The target is the C-terminal domain of a Streptomyces beta-galactosidase.

Target sequence: MTGPYAGHRDVETAHRVTPDGTTLLFLLNHGARAAHLTAHAPAADLLTGKRVERGDALPLGPRSVAVLRLQ

Starting antibody Fv, numbered sequentially along each chain: VH: QVQLQESGPGLVKPSETLSLTCTVSGGSISGIIYLDGWIRQPPGKGLEWIGSILASGRTYYNPSLKSRVTISVDTSKNQFSLKMNSMTAADTAVYYCARGFAAINLDTGVVLRVIFLYWGQGTLVTVSS VL: QSALTQPPSVSGAPGQRVAISCTGSSAYIGADKYVHWYQQLPRTAPKLLIYGNNSRESGVPDRFSGSQSGTSASLVITGLQPEDEADYFCQSFDSSVGVVVFGTGTKVTVL

This is the structural model for those sequences.
């Protein structure tokens, strides 16, 4: 597995391009501990509205998911 | 590009069962976070969620309808379906299928948050003799 | 009987400001509850407009904004345009019982 999140063994990533040309990033933490990710691009969480910029902390709780629209 | 299309009869007789299918096209990703569902809208009225299903087969239903609703998924065909028993004139509505995303607990499968991003164009179902 | 209540209609002239409330219980609106807004143009399917209380969907003009305070959420349209004439619905989720709720809906009329 390669990519910006490859150093997080329990975090599964996936991408999908939407019809408007933007990318959805799916992050799934299968682990029992929080994953302390760093945002690789500006994004907004579709479920919470929380926005991040490149370099911002992107915490992902244990056994939790995030669906981000990359900006 | 994700597209959803409803298919099924536009006319149903009172007391009979409605059967609708939603075909999803335009690719797939991890299916565990998809929450696919049915929402209806009586003419001139608001949106009523009927129910939703995860790819695992776990279902969530509107409590006011759940005694007569079954939602199912066929992942090999990229389809999910609605059956609603005992139809009445009050069930006349446009029926939308929609693909949602769910924040879930990956251990328990419990859904914590839901949004509907992709919608079909809707199909009018009339209940009439 | 509706868990999320919206005014049935609001109206304004072009260029004016309108606001649409969405009120409910703490099961649906409050801390760690997120309200989404959908726009439904005449004879079309609903389309996501605002998500997570206050984030605009791709392609949505900045004259649309959302907010949440207490057990109320609000959608505000400034600089009202004729193409904004539509029905608007809020949506939330009660995770304790696994129930999606849409608001009662608001028709926006541009005078």

All structures and binding outcomes here are computer predictions, and none has been measured.

The first mutant pairs heavy-chain Y34F with light-chain Y51M, and it scores far below the starting design. Heavy-chain Y34, in CDR-H1, hydrogen bonds to the target's R16, and phenylalanine lacks the hydroxyl for such a bond. Light-chain Y51, a framework residue, lies against the target's A44, D45, L46 and G49, where methionine would replace a flat ring with a flexible chain. No reliable complex is predicted, so the blame is hard to divide.

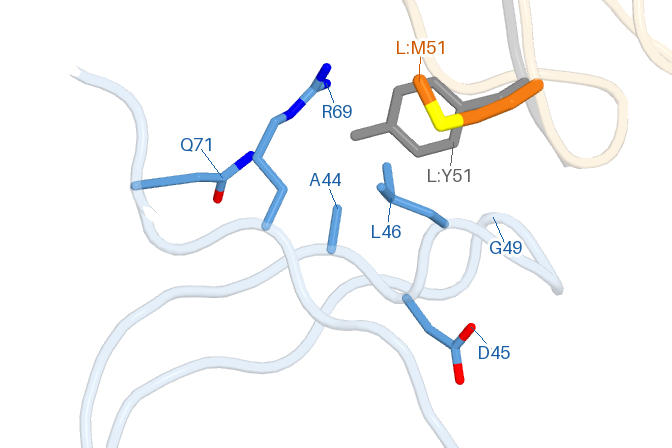
Light-chain Y51M near the target's A44, D45, L46 and G49, with the old side chain gray, the new one orange and target residues blue. Dashes in these pictures mark polar contacts in a single prediction; the discussion ignores those that don't recur across predictions.

With light-chain Y34F and Y51R, computed binding goes down sharply. Light-chain Y34, in CDR-L1, rests on the target's T48, and its swap removes only a hydroxyl. Arginine at 51 is the bolder change, bringing a long, charged side chain to a patch the ring had covered. That may be the larger cost, though there is no dependable pose to check.

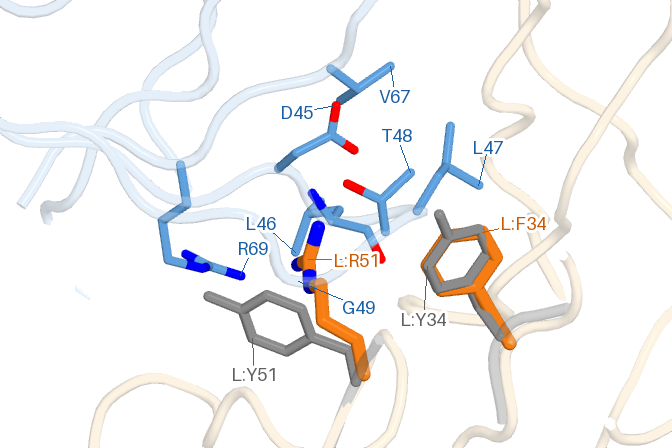
Light-chain Y51R and Y34F laid onto the earlier pose, near the target's D45, L46, T48 and G49.

Heavy-chain I33W and A103M together rank far worse than the start. I33, in CDR-H1, packs against the target's F26 and V65; tryptophan keeps F26 but trades V65 for A14. Position 103, in CDR-H3, only grazes the target's L47 and V65 with either side chain.

Elsewhere, heavy-chain I32, I115 and Y118 pick up the target's L28, L46 and P19 respectively, while heavy-chain L106 loses the target's H30. The added bulk may nudge the loops out of their fit, and the new contacts do not appear to compensate.

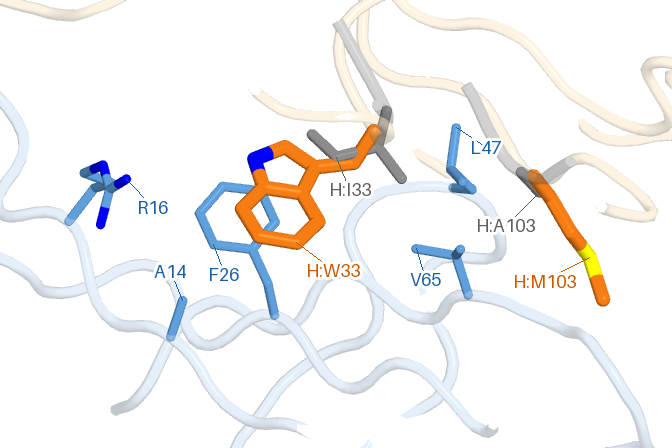
Heavy-chain I33W and A103M with the target's A14, F26, L47 and V65.

Combining heavy-chain I115P with light-chain Y51F is expected to hurt a great deal. I115, in CDR-H3, leans on the target's L47. Proline shortens that reach, removes a backbone NH and restricts the loop's shape, whereas phenylalanine at light-chain 51 preserves the ring. Proline looks the more disruptive on chemical grounds, but the model cannot place this mutant with confidence.

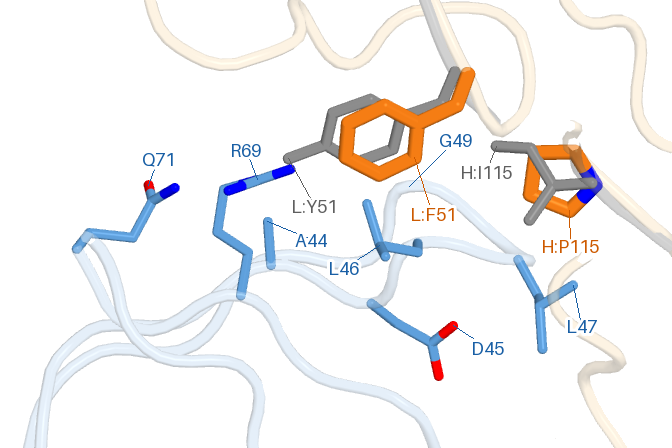
Light-chain Y51F and heavy-chain I115P laid onto the earlier pose, beside the target's A44, L46, L47 and G49.

Next come heavy-chain F101W and light-chain N54T, and computed binding goes far down. F101, in CDR-H3, nestles among the target's L24, F26, L46 and V67, a hydrophobic cluster well suited to a phenyl ring. The mutant docks differently, with W101 hydrogen bonding to the target's H30 and packing on H30, R63 and S64. Light-chain 54, in CDR-L2, goes from skimming the target's G49 and R51 to skimming R9. One plausible reading is that tryptophan is too large for the original site.

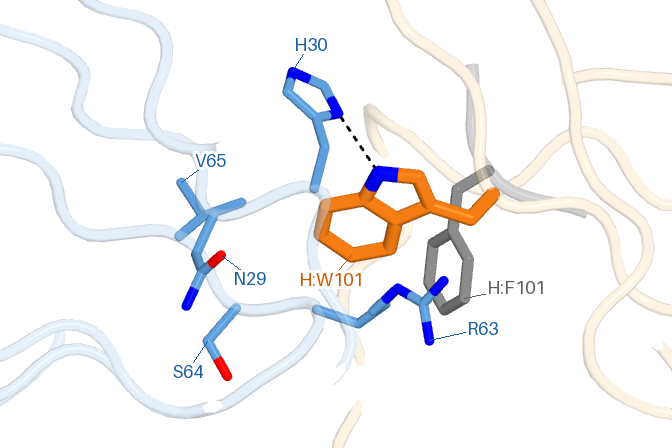
Heavy-chain F101W near the target's H30, R63 and S64, with the old binder laid onto the new pose.

A mutant with heavy-chain V114L and L117M, both in CDR-H3, scores well below the start. V114 makes only glancing contact with the target's L47, as L117 does with L24, L46 and R69. Both swaps stay hydrophobic, yet no trustworthy pose emerges. Such faint contacts do not explain so large a loss.

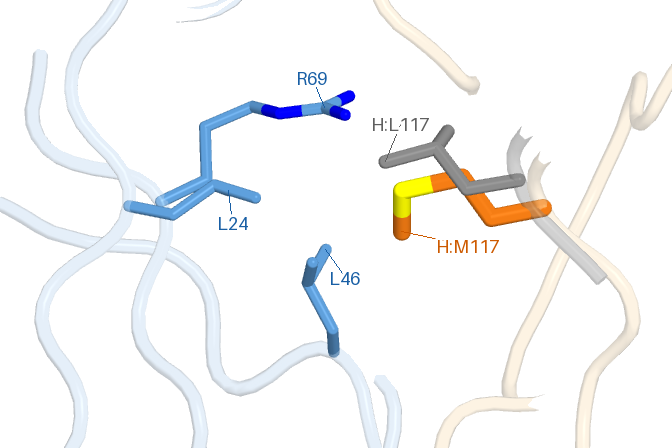
Heavy-chain L117M with the target's L24, L46 and R69.

Heavy-chain I115L plus light-chain N54G also ranks far worse. Leucine has the size of isoleucine but branches farther from the backbone, which could alter the fit against the target's L47. Glycine gives up N54's slight contact with the target's G49 and R51 and may loosen CDR-L2. The predicted complex is too uncertain to show which matters.

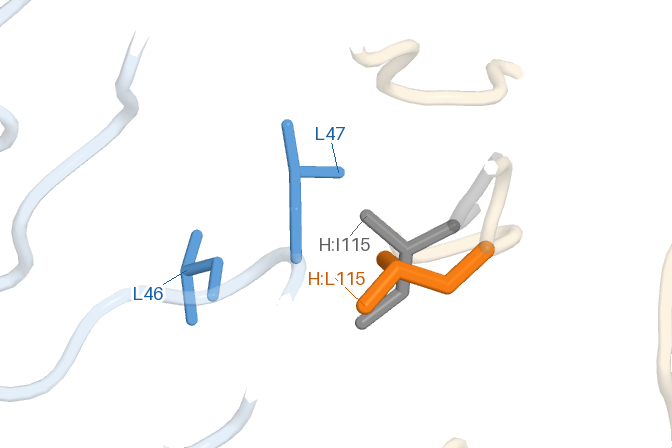
Heavy-chain I115L beside the target's L46 and L47.

Heavy-chain A102M with light-chain Y51V is expected to hurt badly. A102, in CDR-H3, just brushes the target's L47 and V65, and methionine needs considerably more room. Valine at light-chain 51 is hydrophobic but probably too short to cover the target's A44, D45, L46 and G49 as tyrosine does. Again there is no convincing pose.

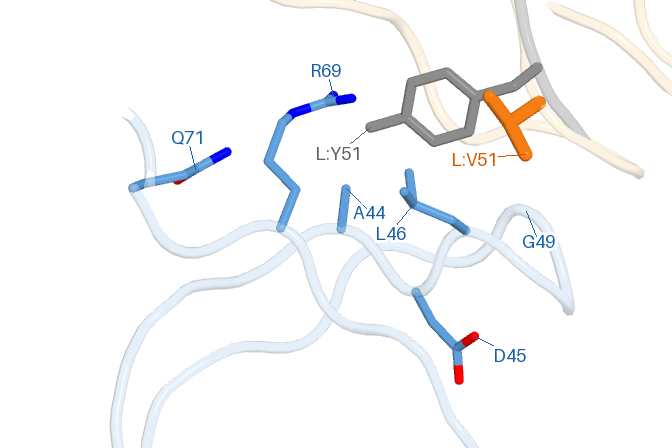
Light-chain Y51V with the target's A44, D45, L46 and G49.

When heavy-chain I29V accompanies light-chain Y51N, computed binding goes down steeply. I29, in CDR-H1, has no consistent contact with the target, although it may support its own loop. Asparagine puts a small polar amide where the tyrosine ring met the target's A44, L46 and G49. Lost packing there is a reasonable guess, but the model settles on no clear arrangement.

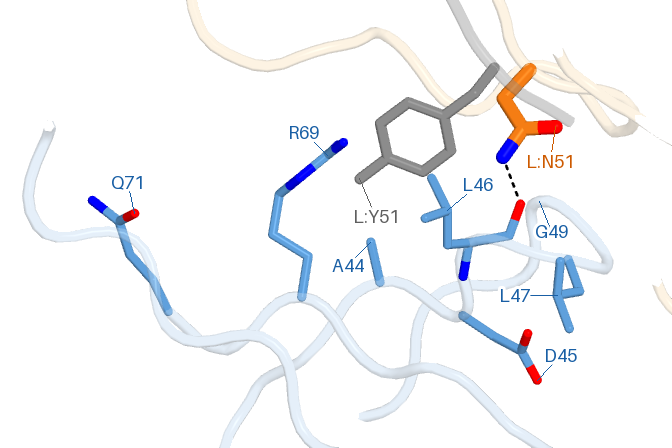
Light-chain Y51N facing the target's A44, D45, L46 and G49.

The pairing of heavy-chain I33G and light-chain N54G scores far below the start. Glycine at 33 removes the side chain that met the target's F26 and V65, and both swaps add backbone freedom, which can make loops costlier to order. No reliable pose results. N54G has now appeared in two poor mutants, so the loss cannot be pinned on position 33.

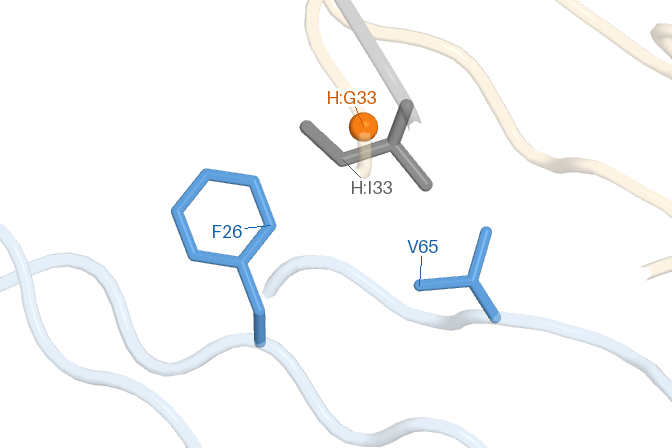
Heavy-chain I33G with the target's F26 and V65.

Heavy-chain Y34H with light-chain Y51F is expected to help, and this mutant becomes the running best. F51 lies against the target's A44, D45, L46 and G49 just as tyrosine did, suggesting that the ring does the work and the hydroxyl is dispensable. Heavy-chain H34 gives up the hydrogen bond to the target's R16 and forms no lasting contact in its place.

The contacts therefore do not explain the gain, and neither swap can claim it alone. The result does make I115P the likelier culprit in the earlier mutant that carried Y51F.

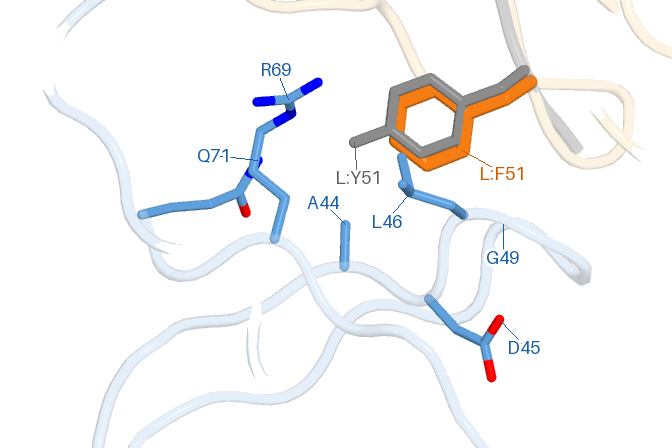
Light-chain Y51F against the target's A44, D45, L46 and G49.

On that background, heavy-chain A102F and I104M rank worse than the running best and are not kept. Position 102 goes from brushing the target's V65 to brushing L47 and V67. Position 104, also in CDR-H3, remains at the fringe of the target's R63, S64 and V65. The new side chains seem to add bulk or flexibility without gaining any firm packing.

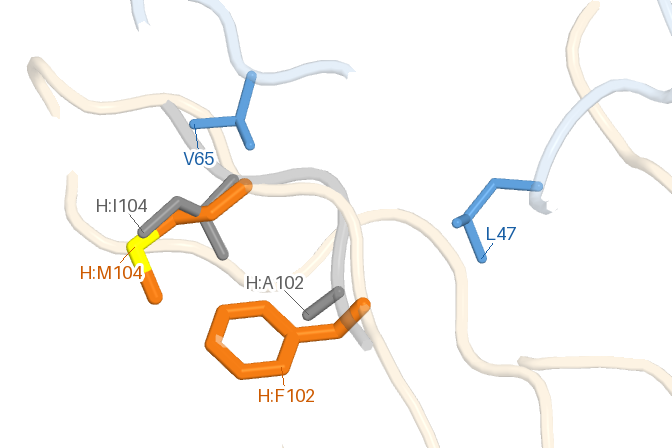
Heavy-chain I104M and A102F near the target's L47 and V65.

With heavy-chain R113W and light-chain Y34W, computed binding goes down a long way from the running best. R113, in CDR-H3, packs on the target's L47 and T48, and light-chain Y34 also meets T48. Two tryptophans may be more than fits around this target loop, and the arginine's charge is lost too. Without a credible pose, crowding remains an inference.

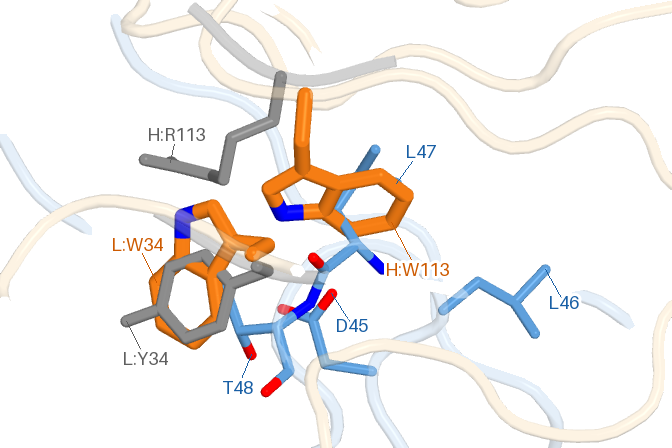
Light-chain Y34W and heavy-chain R113W laid onto the earlier pose, around the target's L47 and T48.

Heavy-chain I33A and I104F score above the running best, and both are carried forward. Alanine at 33 still touches the target's F26 but releases V65. Phenylalanine at 104 now packs properly on V65, which isoleucine had only grazed. In effect, V65 passes from CDR-H1 to CDR-H3. The smaller residue may make room for the ring, though neither swap is tested alone.

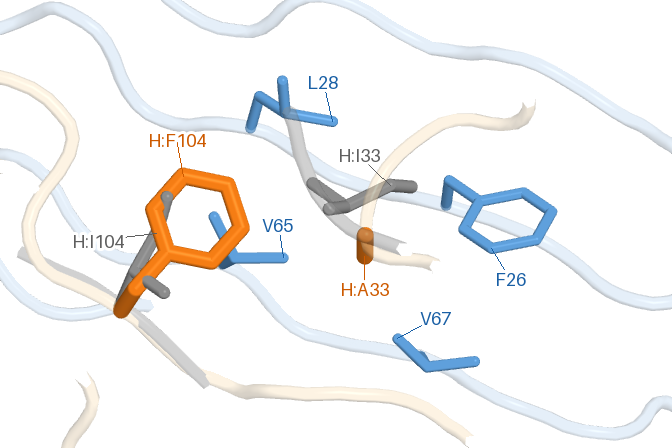
Heavy-chain I33A and I104F with the target's F26, L28, V65 and V67.

The single swap heavy-chain I32Y ranks better than the running best and is kept. I32, in CDR-H1, had been packing on the target's F26 and L28; tyrosine keeps F26, leaves L28 and extends over A14 and R16. A broad ring suits both an aromatic neighbor and the long side chain of arginine.

The backbones of heavy-chain I29 and S30 also gain hydrogen bonds to the target's R16, and heavy-chain H34 now packs on its F26. This gain belongs to one swap, which appears to seat the whole loop more closely.

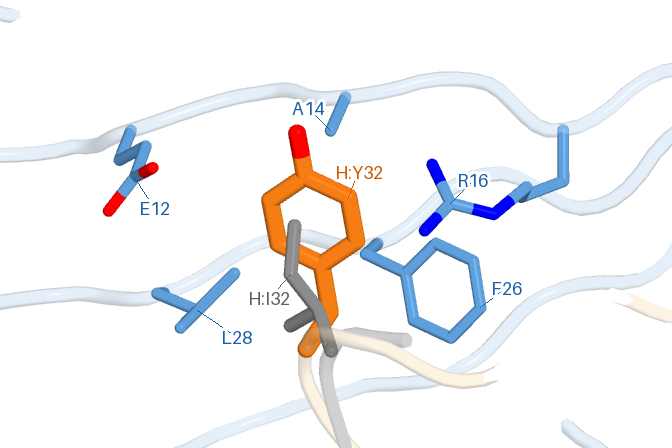
Heavy-chain I32Y with the target's A14, R16, F26 and L28.

The best design overall carries heavy-chain I32Y, I33A, Y34H and I104F with light-chain Y51F. It scores far above the start, and its interface is predicted with confidence.

Final sequence: VH: QVQLQESGPGLVKPSETLSLTCTVSGGSISGYAHLDGWIRQPPGKGLEWIGSILASGRTYYNPSLKSRVTISVDTSKNQFSLKMNSMTAADTAVYYCARGFAAFNLDTGVVLRVIFLYWGQGTLVTVSS VL: QSALTQPPSVSGAPGQRVAISCTGSSAYIGADKYVHWYQQLPRTAPKLLIFGNNSRESGVPDRFSGSQSGTSASLVITGLQPEDEADYFCQSFDSSVGVVVFGTGTKVTVL

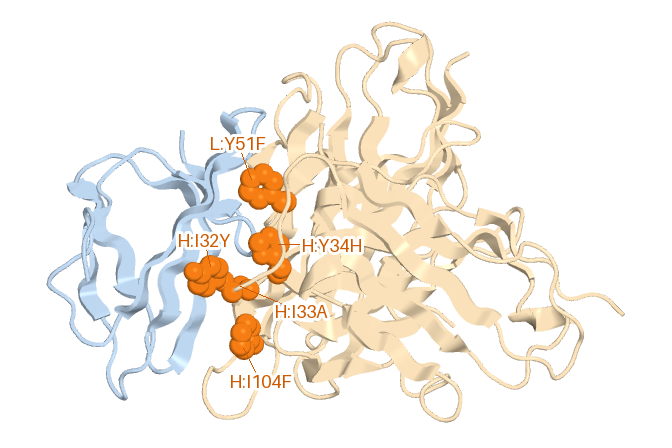
The whole final complex, with the target pale blue, the binder pale orange and the changed side chains as orange spheres.

The predictions favor a binder that covers the target's hydrophobic strand surface with well-sized side chains. Heavy-chain F101 sits among the target's L24, F26, L46 and V67, while heavy-chain F104 and L106 cover V65, with L106 also reaching L28 and H30. In CDR-H1, the preferred combination is tyrosine at 32, alanine at 33 and histidine at 34, all gathered on the target's F26.

Around the target's A44 to G49, the models favor an aromatic ring at light-chain 51, with heavy-chain R113 and I115 and light-chain Y34 and H36 left in place against L47 and T48. Polar partners go to the target's arginines: CDR-H1 backbone for R16, heavy-chain D107 and the L106 backbone for R63, light-chain S55 and the R56 backbone for R51, and light-chain E57 for R69.

The predictions discourage non-aromatic residues at light-chain 51, tryptophan at the packed positions tried, glycine at heavy-chain 33 or light-chain 54, larger residues at heavy-chain 102, and changes to heavy-chain 113 through 115. Each of these was tried alongside another swap, so they are cautions about likely causes and fall short of firm rules.